Shaping a helical minibinder against a bacterial BFN domain

The site on this bacterial BFN domain-containing protein poses a problem of mixed chemistry: oily and aromatic side chains lie near acidic and basic ones. A binder has to cover the greasy patches without burying charges that have no partner.

Target sequence: MVLLEVAEVRTEPVSGAAVLLLREVDGRRHLALWIADPEQTAITDAINEDEPVRPFTHDLLARVIAVLCEEEPKCIITKVEDGIWFGELVLGDMRIDARPSDLVALALRLPVPIWCTEEVISTAGILLDAGPEDTVEQFRHFLDDISPDDFGPGPSTSG

Starting binder, 84 residues: MEKAIELLKEFTREFLEKGLTPKEKEEFKEKKAKELAEKITSNDAVKLYVIVSVYKERKGDQSEILKDILQFLSVLKKVKEENR

The two are predicted to dock like this:
Amino acid sequence: MVLLEVAEVRTEPVSGAAVLLLREVDGRRHLALWIADPEQTAITDAINEDEPVRPFTHDLLARVIAVLCEEEPKCIITKVEDGIWFGELVLGDMRIDARPSDLVALALRLPVPIWCTEEVISTAGILLDAGPEDTVEQFRHFLDDISPDDFGPGPSTSG
Amino acid sequence: MEKAIELLKEFTREFLEKGLTPKEKEEFKEKKAKELAEKITSNDAVKLYVIVSVYKERKGDQSEILKDILQFLSVLKKVKEENR
């Protein structure tokens, strides 16, 4: 099992699309997951310690788990297939299928650690801090070359 | 990943060459997202999104093309979800 922490949520302002970044606590790899609006809000509220006037769904669910489950819950990201992410909420002997975005929102509220399997981090993990990988470095060079400074000052409405 | 990067480079070059209006940019992203949905994996798409996003932030780059690339990748993600 690999221990993860929330690094950040990156939001695209126009579409509202969001990526959850989870980082390896004892390593340098990250997991990047697309998340939907309700889970984005639940995660960012927890990170910012924003307390709502009334509990939202993830607040209520965390409270229910805390009341009913005497054993410490476990939140585990277990698989990624075809861009679909799978996780489990472990309550004693029970394993409940859950989206990792919901598991993160719950883990921050309970609170409990966030885990993933070695397979998940080996398969889907990325190094953001300039691994000397030729592919990523070549892509960064491409990004340098397409700087907006290469655009002319004139209007162009056709190619 | 190499294939995905090459496809994104081709998208970007074509996008820059066409001189599109803002409305046409949105239509082009949708059209290319449908074309590329089966050629770029969801895992590669999100990895590319994060790479470009981190690059843009670290460089302090406010360039319109980097914003357009990020928007294209989010459109690609939506199209892939609809195709499932």
């Amino acid at each position: 099992m690999v221990l993860l922490e929330v690094a950040e949520v990156r939001t695209e302002p126009v579409s509202g699309a969001a990526v959850l970044l989870l980082r390896e606590v004892d390593g340098r790899r990250h997991l990047a997951l697309w998340i939907a609006d309700p889970e984005q809000t639940a995660i960012t509220d927890a990170i910012n310690e924003d307390e709502p006037v009334r509990p939202f769904t993830h607040d209520l669910l965390a409270r229910v788990i805390a009341v009913l489950c005497e054993e410490e819950p476990k939140c585990i990201i277990t698989k990624v297939e075809d861009g679909i992410w799978f996780g489990e909420l472990v309550l004693g002997d029970m394993r409940i299928d859950a989206r990792p975005s919901d598991l993160v929102a719950l883990a921050l509220r309970l609170p409990v650690p966030i885990w993933c399997t070695e397979e998940v981090i080996s398969t889907a993990g990325i190094l953001l801090d300039a691994g000397p990988e030729d592919t990523v470095e070549q892509f960064r060079h491409f990004l340098d070359d397409i700087s907006p400074d290469d655009f002319g000052p004139g209007p162009s409405t056709s190619g | 990943m190499e294939k995905a990067i090459e496809l994104l480079k081709e998208f970007t070059r074509e996008f820059l060459e066409k001189g599109l209006t803002p409305k046409e940019k949105e239509e082009f992203k949708e059209k290319k997202a449908k074309e590329l949905a089966e050629k770029i994996t969801s895992n590669d798409a999100v990895k590319l999104y994060v790479i470009v996003s981190v690059y843009k932030e670290r460089k302090g780059d406010q360039s319109e093309i980097l914003k357009d690339i990020l928007q294209f990748l989010s459109v690609l993600k939506k199209v892939k979800e609809e195709n499932r």

All structures and outcomes here come from computer prediction, and none from an assay. Each trial is compared with the reference, the best design up to that point.

What does K59L do? The binder's Lys59, in helix 3, has no steady target contact.

Result: Predicted binding is weaker. Leu59 finds no partner either, and although the binder's Leu66 gains contact with the target's Leu143, the contacts do not explain the decline.

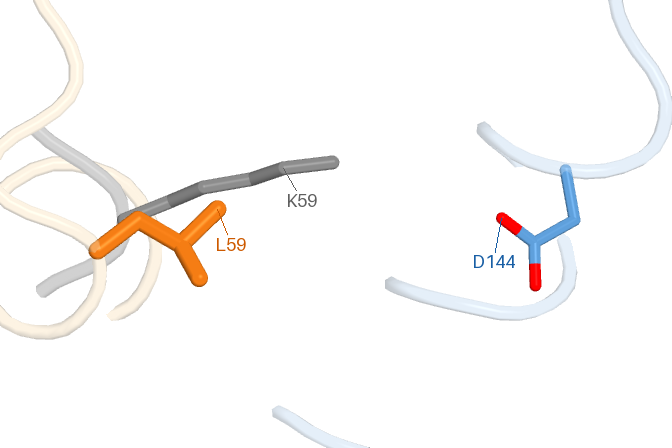
K59L near the target's Asp144, with the old side chain gray, the new one orange and target residues blue. Here and below, any dashes link polar atoms that lie close in one sampled model; some don't hold up in repeat predictions, and the text doesn't count them.

How does S63G fare? Ser63 sits in a binder loop, without a lasting hold on the target.

Result: Predicted binding is about the same, and the reference stays. Gly63 is also out of contact, so this side chain seems to matter little here.

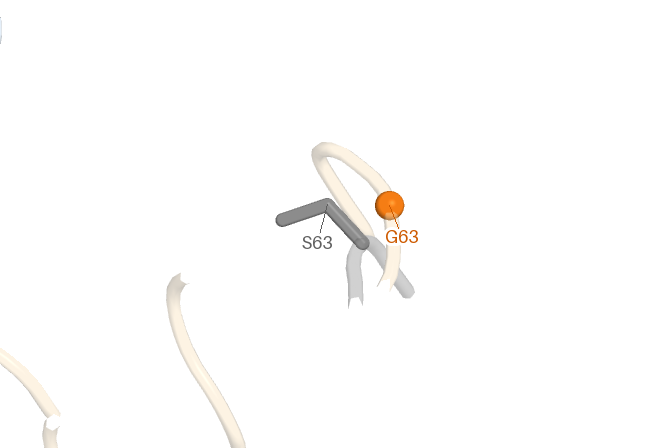
S63G, with the old binder laid onto the new pose and no target residue close enough to draw.

What follows from E57S? Glu57, in helix 3, forms a salt bridge with the target's Arg10 while lying near its like-charged Glu8.

Result: The variant is far less likely to bind, by the model, which can no longer place it reliably. Serine is short and neutral, so the lost pairing with Arg10 probably outweighs any relief from Glu8.

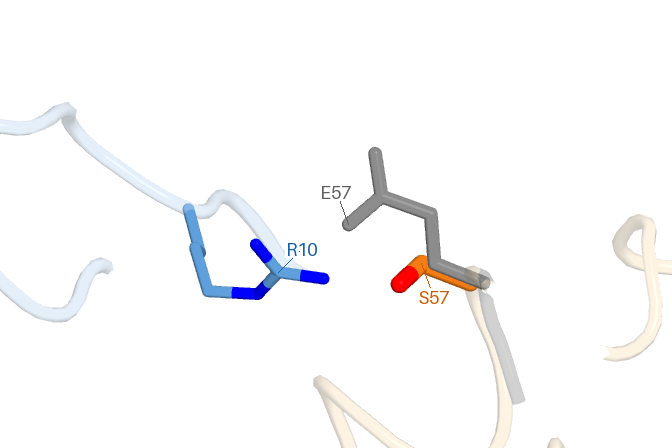
E57S beside the target's Arg10, with the variant laid onto the earlier design's pose.

What about L66Q? Leu66, in helix 4, only grazes the target's Leu143.

Result: This substitution is expected to hurt. Gln66 makes equally faint contact, and the binder shifts on the target. A polar amide may suit this oily neighbor poorly.

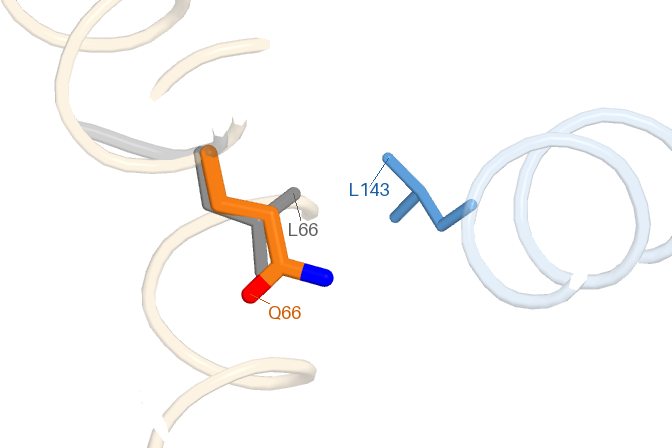
L66Q next to the target's Leu143.

How does K47N play out? Lys47, in helix 3, rests against the target's Ala124 and Ile126.

Result: Predicted binding is stronger, and this variant becomes the reference. Asn47 keeps the Ile126 contact and hydrogen-bonds to the backbone of Ala124. The binder's Asn43 also reaches Ala124, and its Val46 meets the target's Leu33. A short, neutral amide probably fits these uncharged residues better than a long cation.

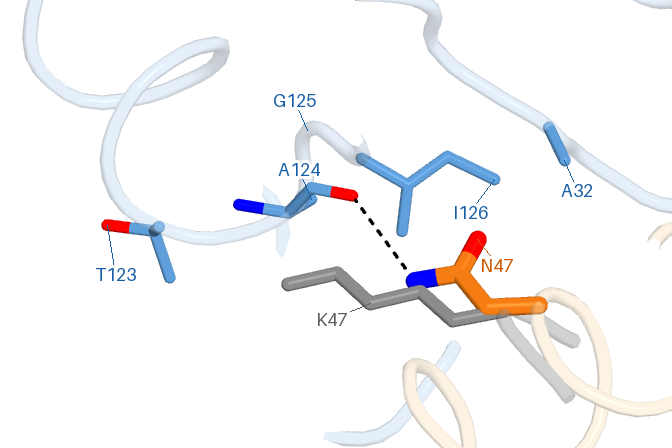
K47N with the target's Ala32 and Thr123 through Ile126.

What does V46A do? Val46, in helix 3, lies against the target's strands at Val19, Ala32, Leu33 and Trp34.

Result: The substitution is expected to help and is carried forward. Ala46 keeps only Ala32 and Trp34, but the binder's Ala45 now touches Trp34, Ser42 gains a backbone hydrogen bond with it, and Tyr49 bonds to the backbone of the target's Glu12. The binder loses the Asn43 contact and the hydrogen bonds from Asn47 to Ala124 and Ser53 to Arg10. The smaller side chain may let the helix settle closer to Trp34.

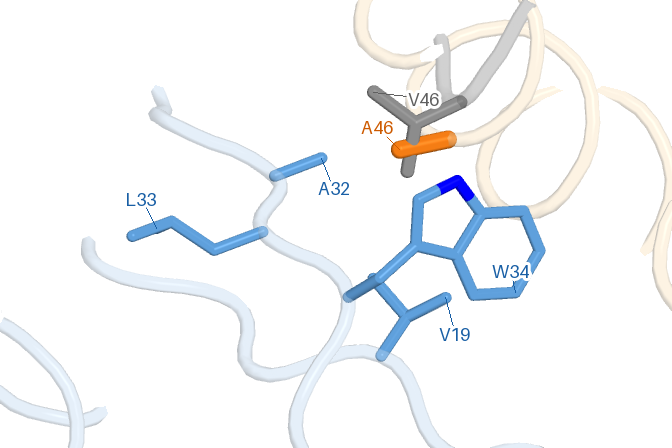
V46A facing the target's Val19, Ala32, Leu33 and Trp34.

What comes of E17I? Glu17, in helix 1, just brushes the target's Phe151.

Result: By the model, the variant is less likely to bind. Ile17 has no steady contact, so the substitution may simply trade a well-solvated charge for exposed hydrocarbon.

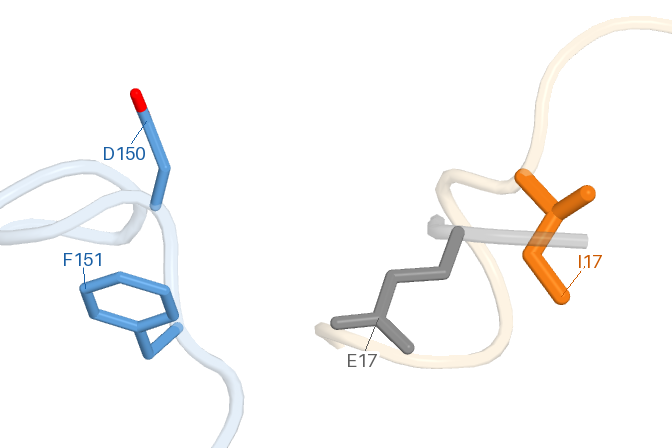
E17I near the target's Asp150 and Phe151.

How does V54R fare? Val54, in helix 3, touches the target's Thr135.

Result: It is predicted to strengthen binding and joins the reference. Arg54 forms salt bridges with the target's Glu8 and Asp129. Reaching these acids apparently outweighs the nearby positive charges of the target's Arg10 and Arg23.

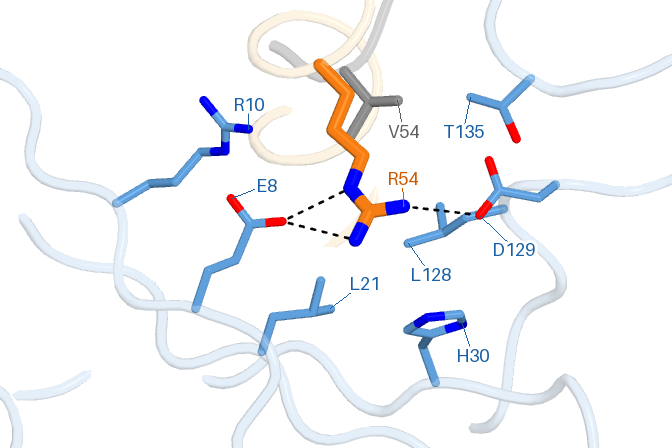
V54R among target residues including Glu8, Arg10, Asp129 and Thr135.

What about K77L? Lys77, in helix 4, lies against the target's Trp34.

Result: Predicted binding is weaker. Leu77 still touches the ring, the binder's Ser74 joins it, and its Arg84 bonds to the backbone of the target's Gly83. However, Ser42, Ala45 and Ala46 all lose their hold on Trp34, suggesting that the branched leucine crowds helix 3 away.

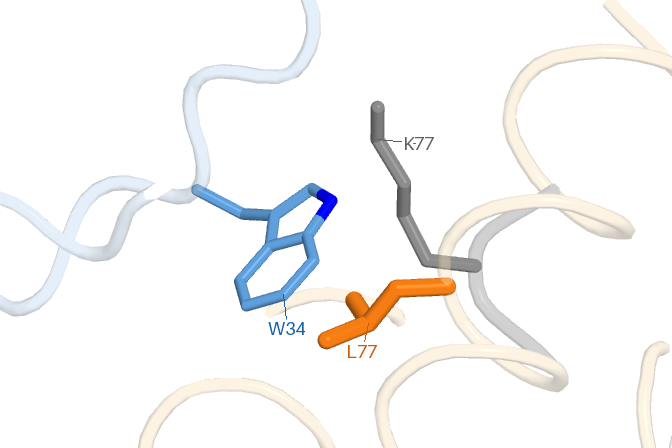
K77L against the target's Trp34.

What follows from R13K/R54K? Arg13, in helix 1, skims the target's Ile146, while Arg54 pairs with Glu8 and Asp129.

Result: Predicted binding is essentially unchanged, and both arginines stay. Lys13 has no steady contact. Lys54 keeps the Glu8 bridge, loses Asp129 and touches the target's Leu128, while Ala45 slips off Trp34. Either cation may serve at 54, though the pair hides individual effects.

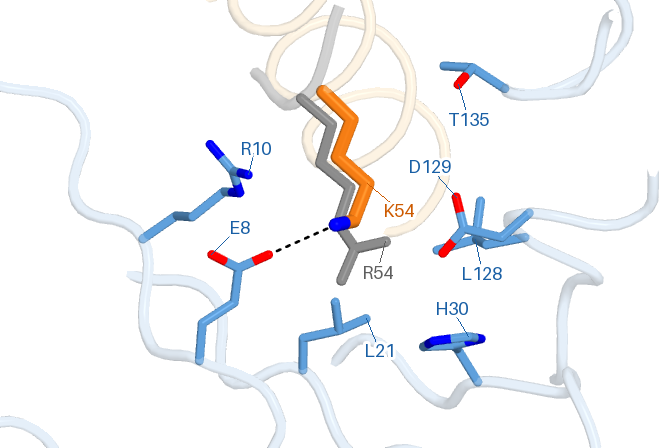
R54K among target residues including Glu8, Arg10, Leu128 and Asp129.

How does T12Y/S42I play out? Thr12, in helix 1, contacts the target's Phe142, and Ser42, in helix 3, has its backbone hydrogen bond with Trp34.

Result: Together they are predicted to weaken binding. Tyr12 still meets Phe142, and Ile42 keeps the bond while adding contact with Trp34 and Gly83. The binder's Tyr55 bonds to the backbone of the target's Asp144, but Ala45 leaves Trp34. Extra bulk may disturb the fit, though neither substitution can be singled out.

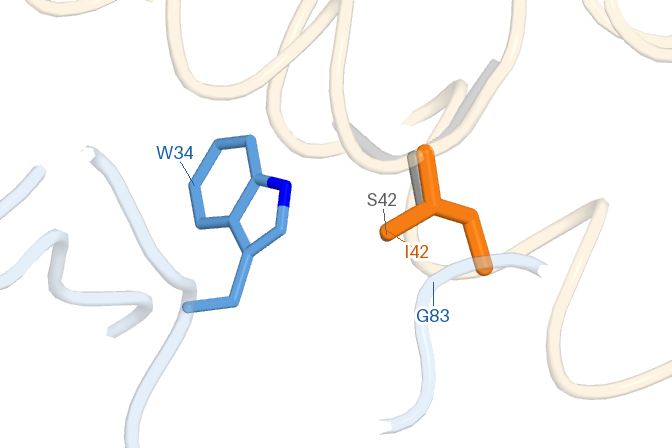
S42I beside the target's Trp34 and Gly83.

What does T12P do? It replaces the same threonine, which rests on the target's Phe142.

Result: The substitution is expected to hurt. Pro12 loses that contact and, lacking a backbone NH, probably distorts helix 1.

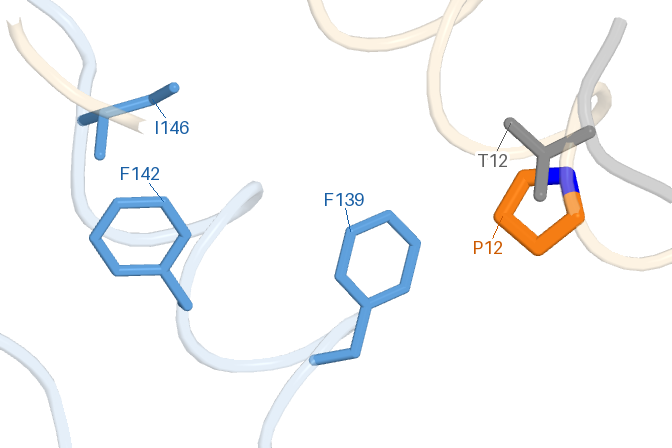
T12P near the target's Phe139, Phe142 and Ile146.

What comes of L70Y? Leu70, in helix 4, makes only glancing contact with the target's Glu12.

Result: Predicted binding is much weaker. Tyr70 presses against Glu12, and the binder's Tyr49 and Gln71 both lose their interactions with that residue. Lys77 gains the target's Ala17, but Ala45 loses Trp34. The large ring seems to displace useful neighbors.

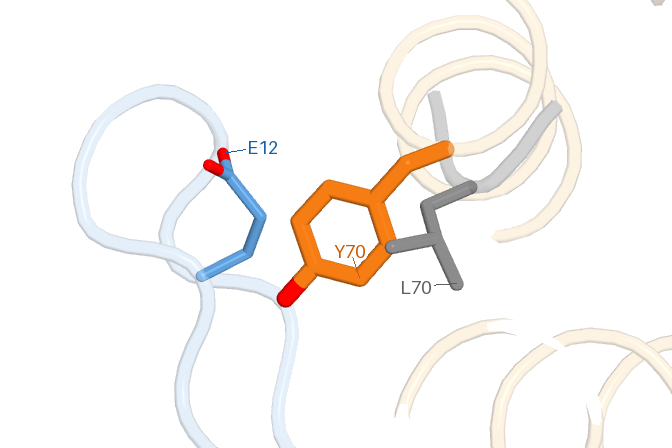
L70Y against the target's Glu12.

How does Y49F/L66Y fare? Tyr49, in helix 3, contacts the target's Glu12, Val19 and Trp34 and bonds to the Glu12 backbone. Leu66 still only grazes Leu143.

Result: This variant is more likely to bind, by the model, and becomes the reference. Phe49 gives up the hydrogen bond but extends its packing to the target's Arg10 and Thr11. Tyr66 lies across the target's Leu143, Ile146 and Ser147, hydrogen-bonding to Ser147 and the Leu143 backbone. The binder's Ala46 regains Val19, and Arg54 leans on Arg10. Tyrosine may supply an oily face and a reach that glutamine lacked, but the credit belongs to the pair.

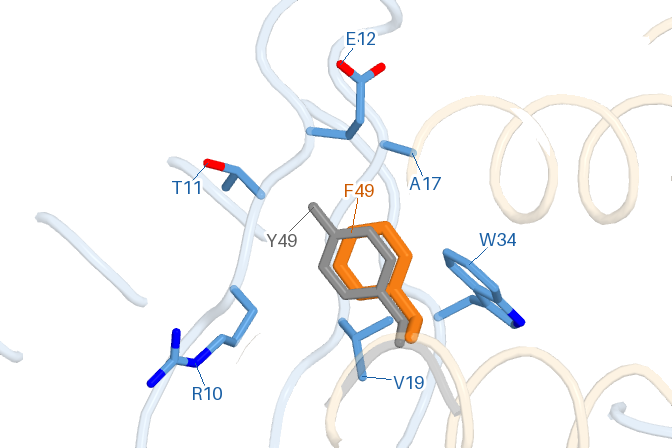
Y49F with the target's Arg10, Thr11, Glu12, Ala17, Val19 and Trp34.

What about Q71R? Gln71, in helix 4, touches the target's Glu12.

Result: Predicted binding holds level, so glutamine stays. Arg71 adds a salt bridge with Glu12 and contact with the target's Val14, but pulling the charges out of water may cancel the gain.

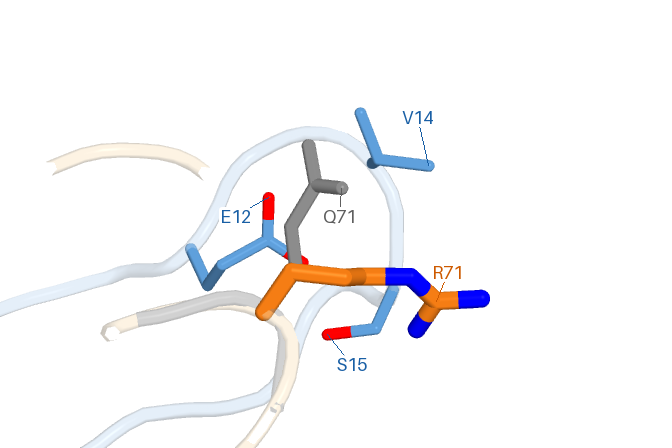
Q71R near the target's Glu12, Val14 and Ser15.

The best design combines V46A/K47N/Y49F/V54R/L66Y. Its interface is modelled with confidence, and its predicted binding is far stronger than that of the start.

Final binder: MEKAIELLKEFTREFLEKGLTPKEKEEFKEKKAKELAEKITSNDAANLFVIVSRYKERKGDQSEIYKDILQFLSVLKKVKEENR

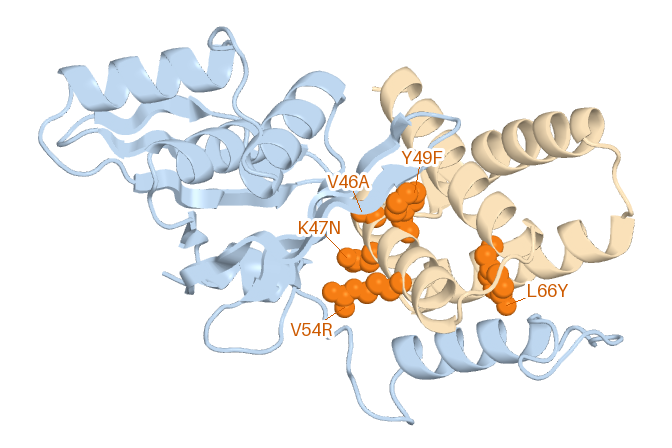
The whole final complex, with the target pale blue, the binder pale orange and side chains that differ from the start as orange spheres.

The predictions favor a binder that covers two hydrophobic patches. At the target's Val19, Ala32 and Trp34, they favor a small residue at binder position 46 and lysine at 77, with a short amide at 47 beside Ile126. The target's Phe139, Phe142, Leu143 and Ile146 are covered by helix 1 and the binder's Leu48, Ile51, Val52, Tyr55, Ile65 and Tyr66. Phenylalanine at 49 and tyrosine at 66 are favored as a pair. Among the charges, the predictions favor an acid at 57 for the target's Arg10 and a long cation at 54 for its Glu8. They disfavor losing that acid, a bulky ring at 70, proline at 12, glutamine at 66, and oily replacements for the charges at 17, 59 and 77.